Interviewer: The target is a sulfurtransferase TusA family protein from Acetobacteraceae: MQRINIAEMPPHDRAIDITGETCPMTFVRTRLALDSLPEGAILLVRLTGTDPRANVPRAAADQGHDLLDMFDLDDGSAVLVIRKGTA

The starting antibody Fv has a heavy chain (HC) and a light chain (LC), each numbered sequentially: VH: QVQLVQSGAEVKKPGASVKVSCKASGYKIRVFAINWMRQAPGQGLEWMGWIQQLRNEIKYADKFQGRVTFTLDTSISTAYMELSRLRSDDTAVYYCARLFTFGGEPSNYWGQGTLVTVSS VL: DVVMTQSPLSLPVTLGQPASISCRSSQYLLDDDGDTYLHWYLQKPGQSPQLLIYKVSNRASGVPDRFSGSGSGTDFTLKISRVEAEDVGVYYCMQSSDDTLTFGQGTKLEIK

Here is the predicted structure of the unmutated complex.
């Protein structure tokens, strides 16, 4: 992915928005995005709701990926910053 | 609550340097770019560049390349902008900002501004 | 760097009348994600700039529906359907579709 809009976004190799998803699609879309990325790449995931906020980070960590940050947005959603881990 | 608090006003002579600080709270500065802008009295906004730590990258606007230096001290959540070889037309209010646009309405926070006056 | 050119630079308007501000970029503004990161800000006297319109045509929270944005590629327009006294200030377009961020020169809107 081309590095674009760096003035207004964290550095990343891919970004997905799952705020319109419910389980299991929250996990499926996040897993597919991570599977498509090389080791060390950075994925941004925009998500919302109590369950995705807890469960998507936990699932990514359980799969061996690094959780670099998660921060809140004014609209009640959050952005999760994940570094693709080693297999 | 995200907040950016800048250092106070400065008066400088031509040829000097100025270093403006911007302390961030309410978020981790390592994952966002901090943008620097300025506005001369009665004039428009001018982007000076950005700095971000996550990938150790800095971008300077062409006009300021060679005179401006951005630094970060993440241990105290503070960004700095230093402008050297000041001249009278560098008199302006200098702003830091964290801008964020991803999938929805931008989440933008501006510092209160720092007036730098350059006079002989 | 991308150059953003606004016109007019000075815009005196009678209360209740429409106003229109043009913004042209030196480069085509379309990001890889299919969005165009062209925004409009209003800076009221003595205040920091505030967001009006983001990504060409989306009104920010709290912005009245008399404000609208349109355009694509290199040509963009901000319209105010009926100017009110509170609309006085300097309007800026701003692009961030590249690793740079560029403001237009500003358009000073005044009530005549």
């Amino acid at each position: 992915m081309q590095r674009i809009n760096i003035a207004e976004m964290p550095p990343h190799d891919r970004a997905i928005d799952i705020t319109g998803e419910t389980c299991p699609m929250t996990f499926v879309r996040t897993r597919l995005a991570l599977d498509s990325l090389p080791e060390g790449a950075i994925l941004l995931v925009r998500l919302t709701g109590t369950d995705p906020r807890a469960n998507v980070p936990r699932a990514a960590a359980d799969q061996g990926h690094d959780l670099l940050d998660m921060f809140d947005l004014d609209d009640g959603s959050a952005v999760l910053v994940i570094r693709k881990g080693t297999a | 609550q995200v907040q950016l608090v800048q250092s106070g006003a400065e008066v400088k002579k031509p040829g000097a340097s100025v270093k403006v600080s911007c302390k961030a709270s309410g978020y981790k500065i390592r994952v966002f770019a901090i943008n620097w802008m300025r506005q001369a009295p009665g004039q428009g906004l001018e982007w000076m560049g950005w700095i971000q730590q996550l990938r150790n990258e800095i971008k300077y606007a062409d006009k300021f390349q060679g005179r401006v230096t951005f630094t970060l001290d993440t241990s105290i959540s503070t960004a700095y902008m230093e402008l050297s070889r000041l001249r009278s037309d560098d008199t302006a209010v200098y702003y830091c900002a964290r801008l964020f646009t991803f999938g929805g309405e931008p989440s933008n926070y501006w510092g209160q501004g720092t007036l730098v006056t350059v006079s002989s | 760097d991308v150059v953003m050119t606004q016109s007019p630079l000075s815009l005196p308007v009678t209360l209740g009348q429409p106003a229109s501000i043009s913004c042209r970029s030196s480069q085509y503004l379309l990001d890889d994600d299919g969005d165009t990161y062209l925004h409009w800000y209003l800076q009221k006297p003595g205040q920091s700039p505030q967001l009006l319109i983001y990504k060409v045509s989306n009104r920010a929270s709290g912005v009245p529906d008399r404000f609208s944005g349109s355009g694509s590629g290199t040509d963009f327009t901000l319209k105010i359907s009926r100017v009110e006294a509170e609309d006085v200030g300097v309007y800026y377009c701003m692009q961030s579709s590249d690793d740079t961020l560029t403001f237009g020169q500003g358009t000073k809107l005044e009530i005549k």

Designer: All the structures and binding outcomes here are computer predictions, not measurements.

Interviewer: What happens with HC R55S and LC S96H together?

Designer: The pair is predicted to weaken binding, so the starting design remains the baseline. There, HC R55 in CDR-H2 rests against target P11 and I42 and forms a salt bridge with D13, while LC S96 in CDR-L3 hydrogen-bonds to target N5 and E8. The variant cannot be placed reliably on the target, and the effects of its two replacements cannot be separated.

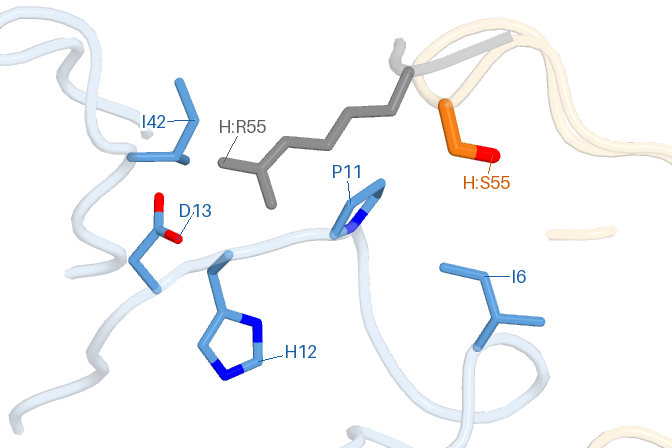
HC R55S near target P11, D13 and I42, with the old side chain gray, the new one orange and target residues blue. The close-ups each come from a single predicted structure, whose polar contacts are dashed; a bond that most other predictions lack is treated as absent in the text.

Interviewer: And LC S96A on its own?

Designer: It is a far better predicted binder and becomes the baseline. Alanine still touches target E8 but gives up serine's hydrogen bonds to N5 and E8. Elsewhere, HC F102 reaches target I16 and LC D32 bonds to the backbone of target R3, while HC E57 loses its salt bridge to R3 and LC D31 leaves target I4. A hydroxyl must shed water to enter an interface, and perhaps its bonds here do not repay that cost.

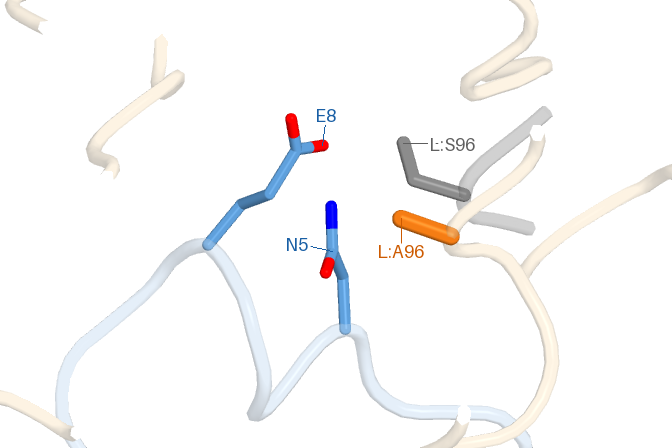
LC S96A beside target N5 and E8.

Interviewer: What does HC V31W do in CDR-H1?

Designer: It is predicted to destabilize the complex greatly. Valine touches target P10 and D69. Tryptophan spreads over target L68, D69, F71 and V81 and hydrogen-bonds to D69, but both this position and neighboring HC F32 lose contact with P10. The bulky double ring may disturb how the loop sits, despite its wider reach. Valine stays.

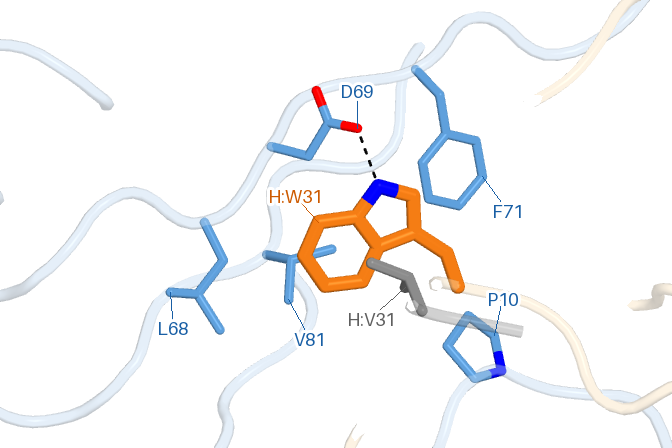
HC V31W among target P10, L68, D69, F71 and V81.

Interviewer: How about HC G104Q, in CDR-H3?

Designer: That variant is a poorer predicted binder and is set aside. Glycine and glutamine both only graze target R46, so the added side chain finds no new partner, and HC F100 loses contact with target V79. Glycine's backbone freedom may help the loop settle.

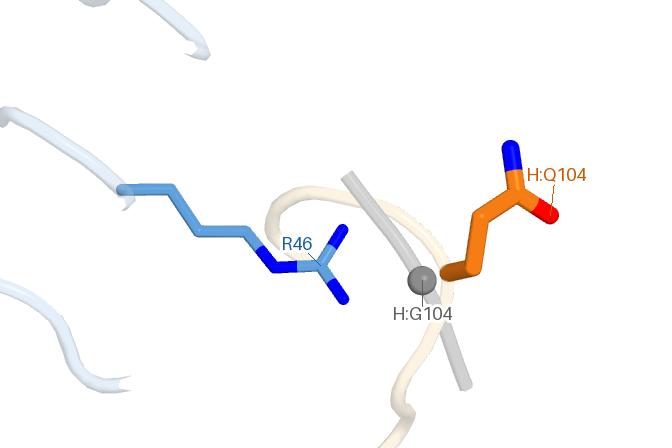
HC G104Q next to target R46.

Interviewer: What comes of reversing a charge with HC R30D?

Designer: Predicted binding is essentially unchanged, and the baseline keeps arginine. This CDR-H1 residue hydrogen-bonds to the backbone of target L68, whereas aspartate makes no lasting contact with the target. That bond appears to contribute little.

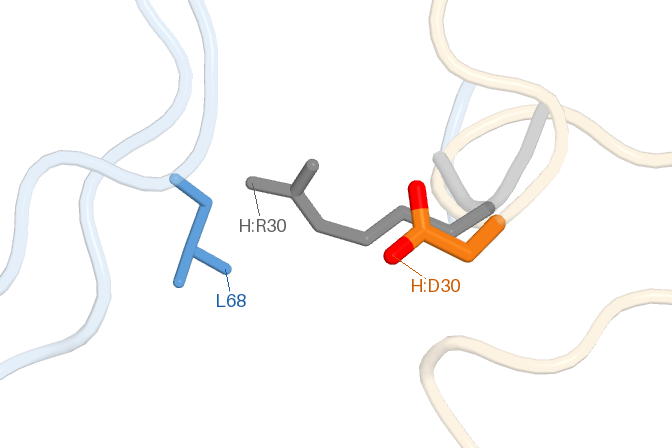
HC R30D near target L68.

Interviewer: Suppose HC G103L is combined with LC A96S?

Designer: Together they are predicted to weaken binding greatly, and neither is kept. In CDR-H3, leucine lies against target R46 where glycine offers a backbone hydrogen bond. LC serine restores its bonds to target N5 and E8. Meanwhile HC F102 loses target I16, and HC E105 comes close to target D75, a like charge. Since alanine alone is much preferred at LC 96, the return to serine probably contributes, but leucine's share is unknown.

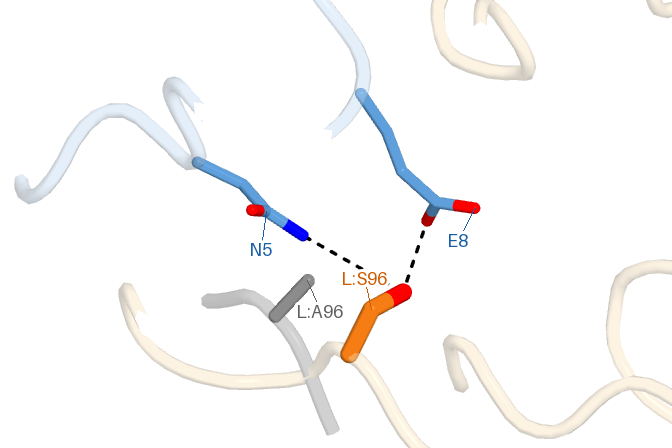
LC A96S with target N5 and E8.

Interviewer: What is the effect of HC L99G?

Designer: It gives a much poorer predicted binder, so leucine stays. This CDR-H3 side chain sits against target E8. The glycine variant has no dependable bound structure to inspect, but removing the side chain could leave a hollow and loosen the loop.

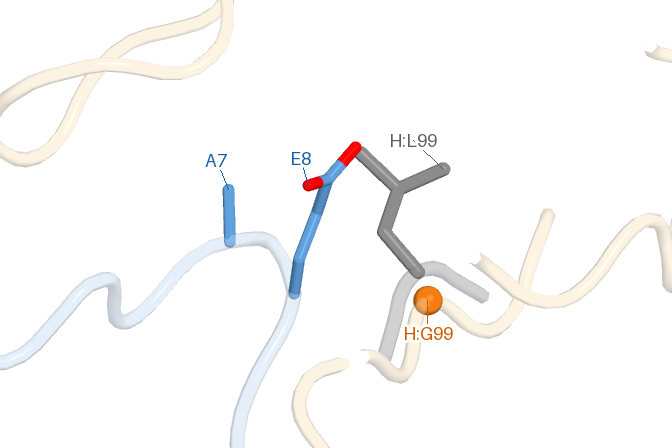
HC L99G beside target A7 and E8.

Interviewer: And LC Y37Q, in CDR-L1?

Designer: This replacement is predicted to destabilize the complex severely and is dropped. Tyrosine lies against target N5, while glutamine merely brushes N5 and E8. A flexible amide seems a poor substitute for the broad, rigid ring against this target loop.

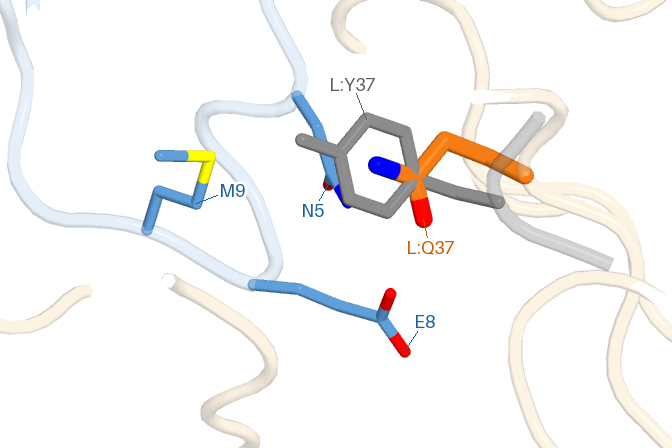
LC Y37Q near target N5, E8 and M9.

Interviewer: Where does HC L54G come out?

Designer: It is predicted to weaken binding, leaving the baseline as it is. Leucine in CDR-H2 touches target P11 and L68, whereas glycine scarcely reaches P11. HC V31 also loses target D69, although HC F102 gains a backbone hydrogen bond to target R46. The lost nonpolar contact plausibly outweighs that gain.

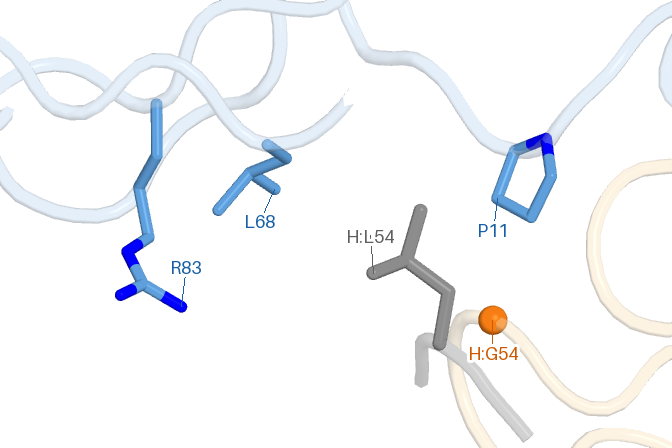
HC L54G with target P11, L68 and R83.

Interviewer: What about HC K28Y with LC Y37S?

Designer: That is a far poorer predicted binder, and neither replacement carries forward. In the baseline, HC K28 in CDR-H1 contacts target D69 and LC Y37 contacts target N5. How the variant would dock is uncertain. Losing the LC ring again fits the glutamine result, but HC K28Y cannot be judged separately.

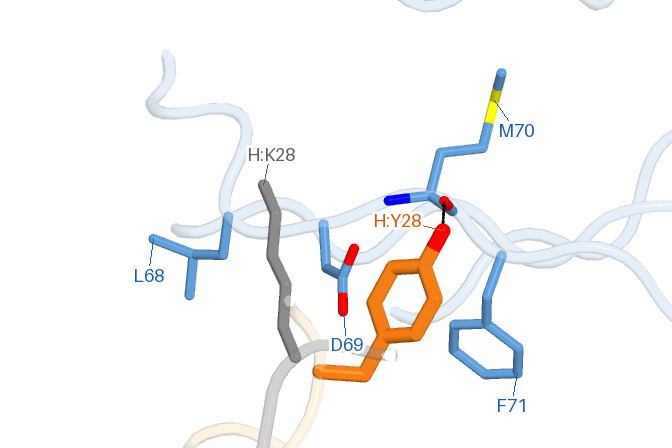
HC K28Y near target L68, D69, M70 and F71.

Interviewer: How do HC N35R and LC S97P fare together?

Designer: They are predicted to destabilize the complex greatly, so both are left out. HC N35 in CDR-H1 hydrogen-bonds to the backbone of target A7, and LC S97 in CDR-L3 only skims target R3. No trustworthy arrangement emerges for the variant. Arginine might crowd a site suited to a short amide, or proline might distort its loop.

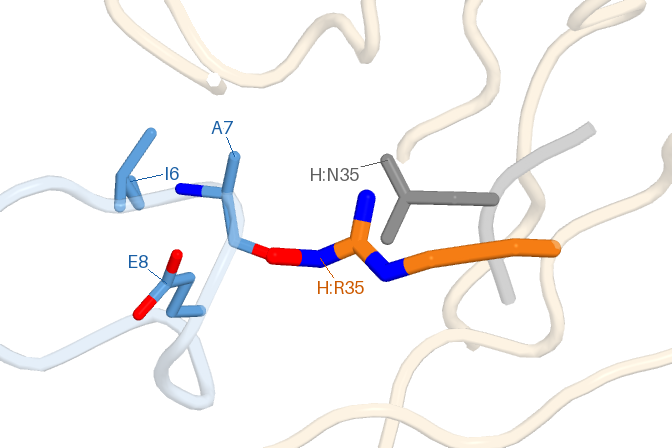
HC N35R beside target I6, A7 and E8.

Interviewer: HC F102Y adds a hydroxyl in CDR-H3. What follows?

Designer: The variant is a poorer predicted binder, and phenylalanine stays. Its ring nestles among target M9, A15, I16, L44, R46 and V79. Tyrosine retains M9 and A15 and hydrogen-bonds to the I16 backbone, but loses the other packing. Gains elsewhere, including a salt bridge from HC E57 to target R3, do not make up the difference. The hydroxyl probably shifts the ring within a largely hydrophobic pocket.

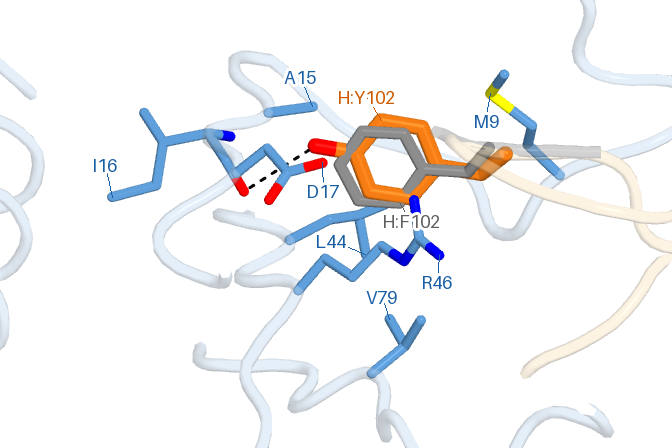
HC F102Y among target M9, A15, I16, L44, R46 and V79.

Interviewer: What if HC F32E accompanies LC Y37E?

Designer: The combination is predicted to weaken binding sharply and is not adopted. HC F32 in CDR-H1 covers target P10 and F71, and LC Y37 meets target N5. The new contacts cannot be read with confidence. Exchanging rings for negative charges probably costs packing and makes burial harder, though either replacement could dominate.

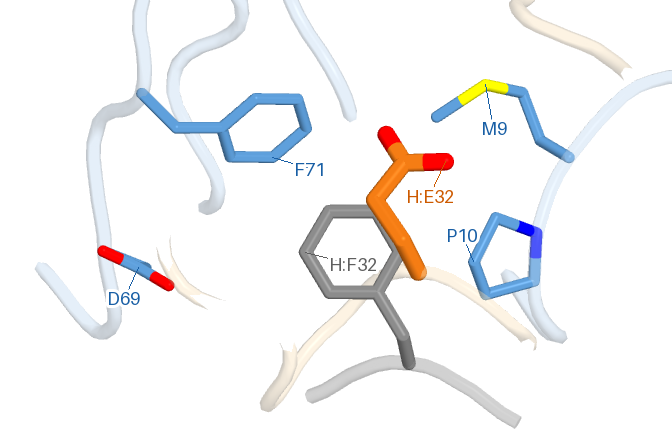
HC F32E with target M9, P10, D69 and F71.

Interviewer: And HC F100V?

Designer: It is predicted to destabilize the complex markedly, so the baseline holds. This CDR-H3 phenylalanine spans target P10, F71, L73 and V79. The valine variant's position on the target is unresolved, but valine is probably too short to cover that patch, even though it is also hydrophobic.

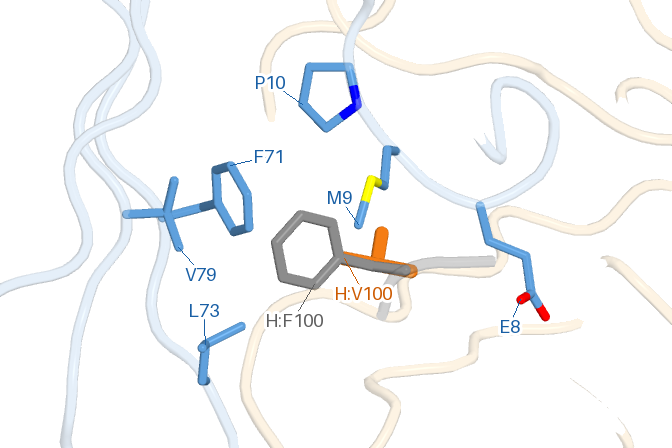
HC F100V among target P10, F71, L73 and V79.

Interviewer: How does HC L99D compare with the baseline?

Designer: It is a much poorer predicted binder, and leucine is retained. There is no reliable picture of the new complex, but aspartate would put a negative charge where leucine touches the acidic target E8. Repulsion may add to the loss of nonpolar bulk that it shares with glycine.

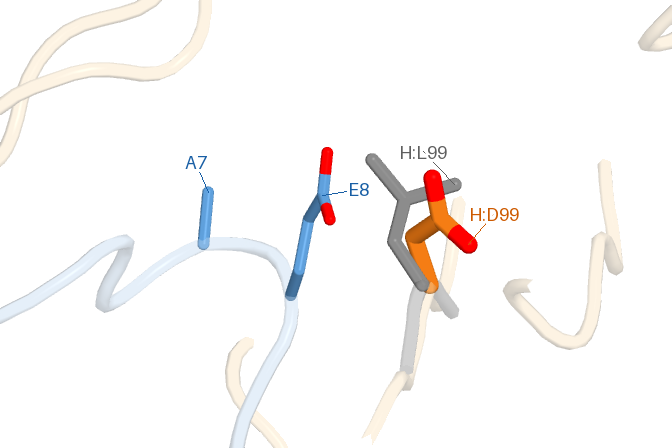
HC L99D next to target A7 and E8.

Interviewer: What happens with HC R55I and HC L99F together?

Designer: They are predicted to strengthen binding, and both enter the baseline. Isoleucine gives up arginine's salt bridge with target D13, keeps P11 and touches M1. Phenylalanine, like leucine, lies against target E8, perhaps filling the space more fully. HC E57 regains its salt bridge with target R3, and LC D31 and D32 meet target I4, while HC F102 loses target I16 and LC D32 loses its bond to R3. Neither replacement can take the credit alone.

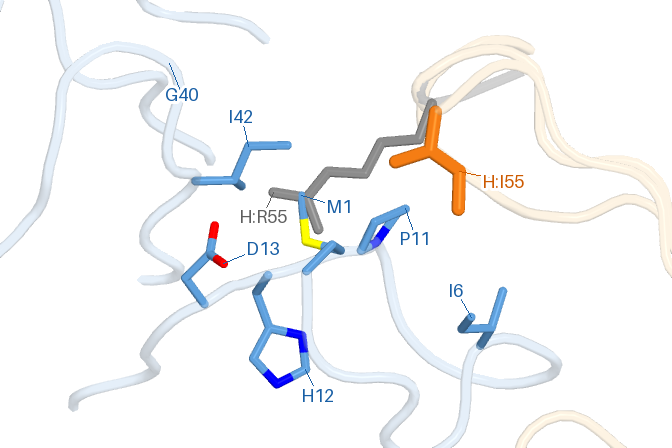
HC R55I near target M1, P11, D13 and I42.

Interviewer: What does HC V31Y do?

Designer: It is predicted to stabilize the complex greatly and becomes the baseline. Tyrosine keeps valine's contacts with target P10 and D69, extends to F71 and V81, and hydrogen-bonds to D69. Nearby, HC K28 now forms a salt bridge with target D69 and touches F71, although HC L54 leaves target I42 and L68. Tryptophan reaches much the same surface but loses P10, so tyrosine's advantage may lie in reaching the target's strands while still holding its loop.

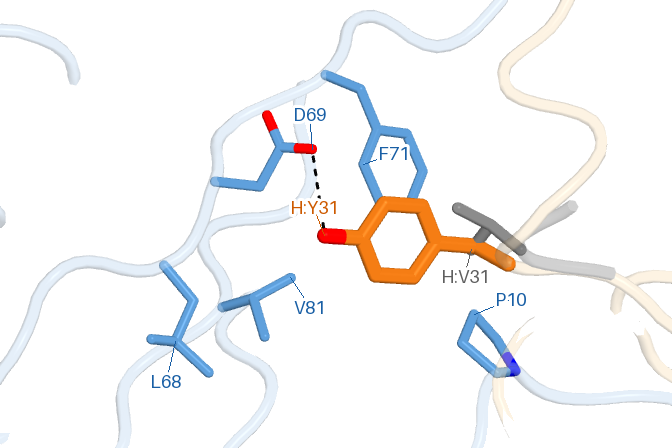
HC V31Y, with the old binder overlaid on the new pose, among target P10, L68, D69, F71 and V81.

Interviewer: Which variant is best overall?

Designer: The one carrying HC V31Y, HC R55I, HC L99F and LC S96A. It is a far better predicted binder than the starting design, and its interface is modelled with confidence. Its sequence is: VH: QVQLVQSGAEVKKPGASVKVSCKASGYKIRYFAINWMRQAPGQGLEWMGWIQQLINEIKYADKFQGRVTFTLDTSISTAYMELSRLRSDDTAVYYCARFFTFGGEPSNYWGQGTLVTVSS VL: DVVMTQSPLSLPVTLGQPASISCRSSQYLLDDDGDTYLHWYLQKPGQSPQLLIYKVSNRASGVPDRFSGSGSGTDFTLKISRVEAEDVGVYYCMQASDDTLTFGQGTKLEIK

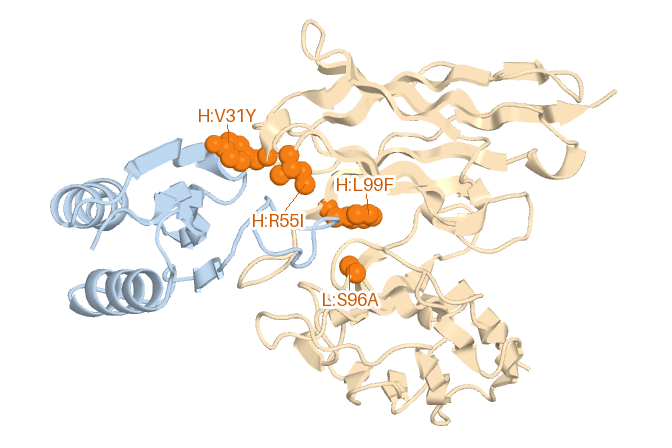
The whole final complex, with the target pale blue, the binder pale orange and side chains that differ from the start as orange spheres.

Interviewer: So what does this target want from a binder?

Designer: The predictions favor well-fitted aromatic rings where the target's N-terminal loop meets its strands. That means tyrosine at HC 31 against target P10, D69, F71 and V81, phenylalanine at HC 100 over target P10 and L73, and phenylalanine at HC 102 among target M9, A15, L44 and V79. HC F32 covers target P10 and F71 too, although its importance is not isolated.

Along target N5 to E8, they favor tyrosine at LC 37, alanine over serine at LC 96, and a large nonpolar residue at HC 99. Hydrogen bonds from HC N35, HC T101 and LC H39 also hold this stretch in the model. Near target P11, leucine suits HC 54, and isoleucine at HC 55 is supported only in combination with HC F99.

They disfavor tryptophan at HC 31, glycine at HC 54, glycine or aspartate at HC 99, valine at HC 100, tyrosine at HC 102, glutamine at HC 104 and loss of the ring at LC 37. An extra hydrogen bond does not by itself improve predicted binding here, and seems most useful when the surrounding packing is preserved.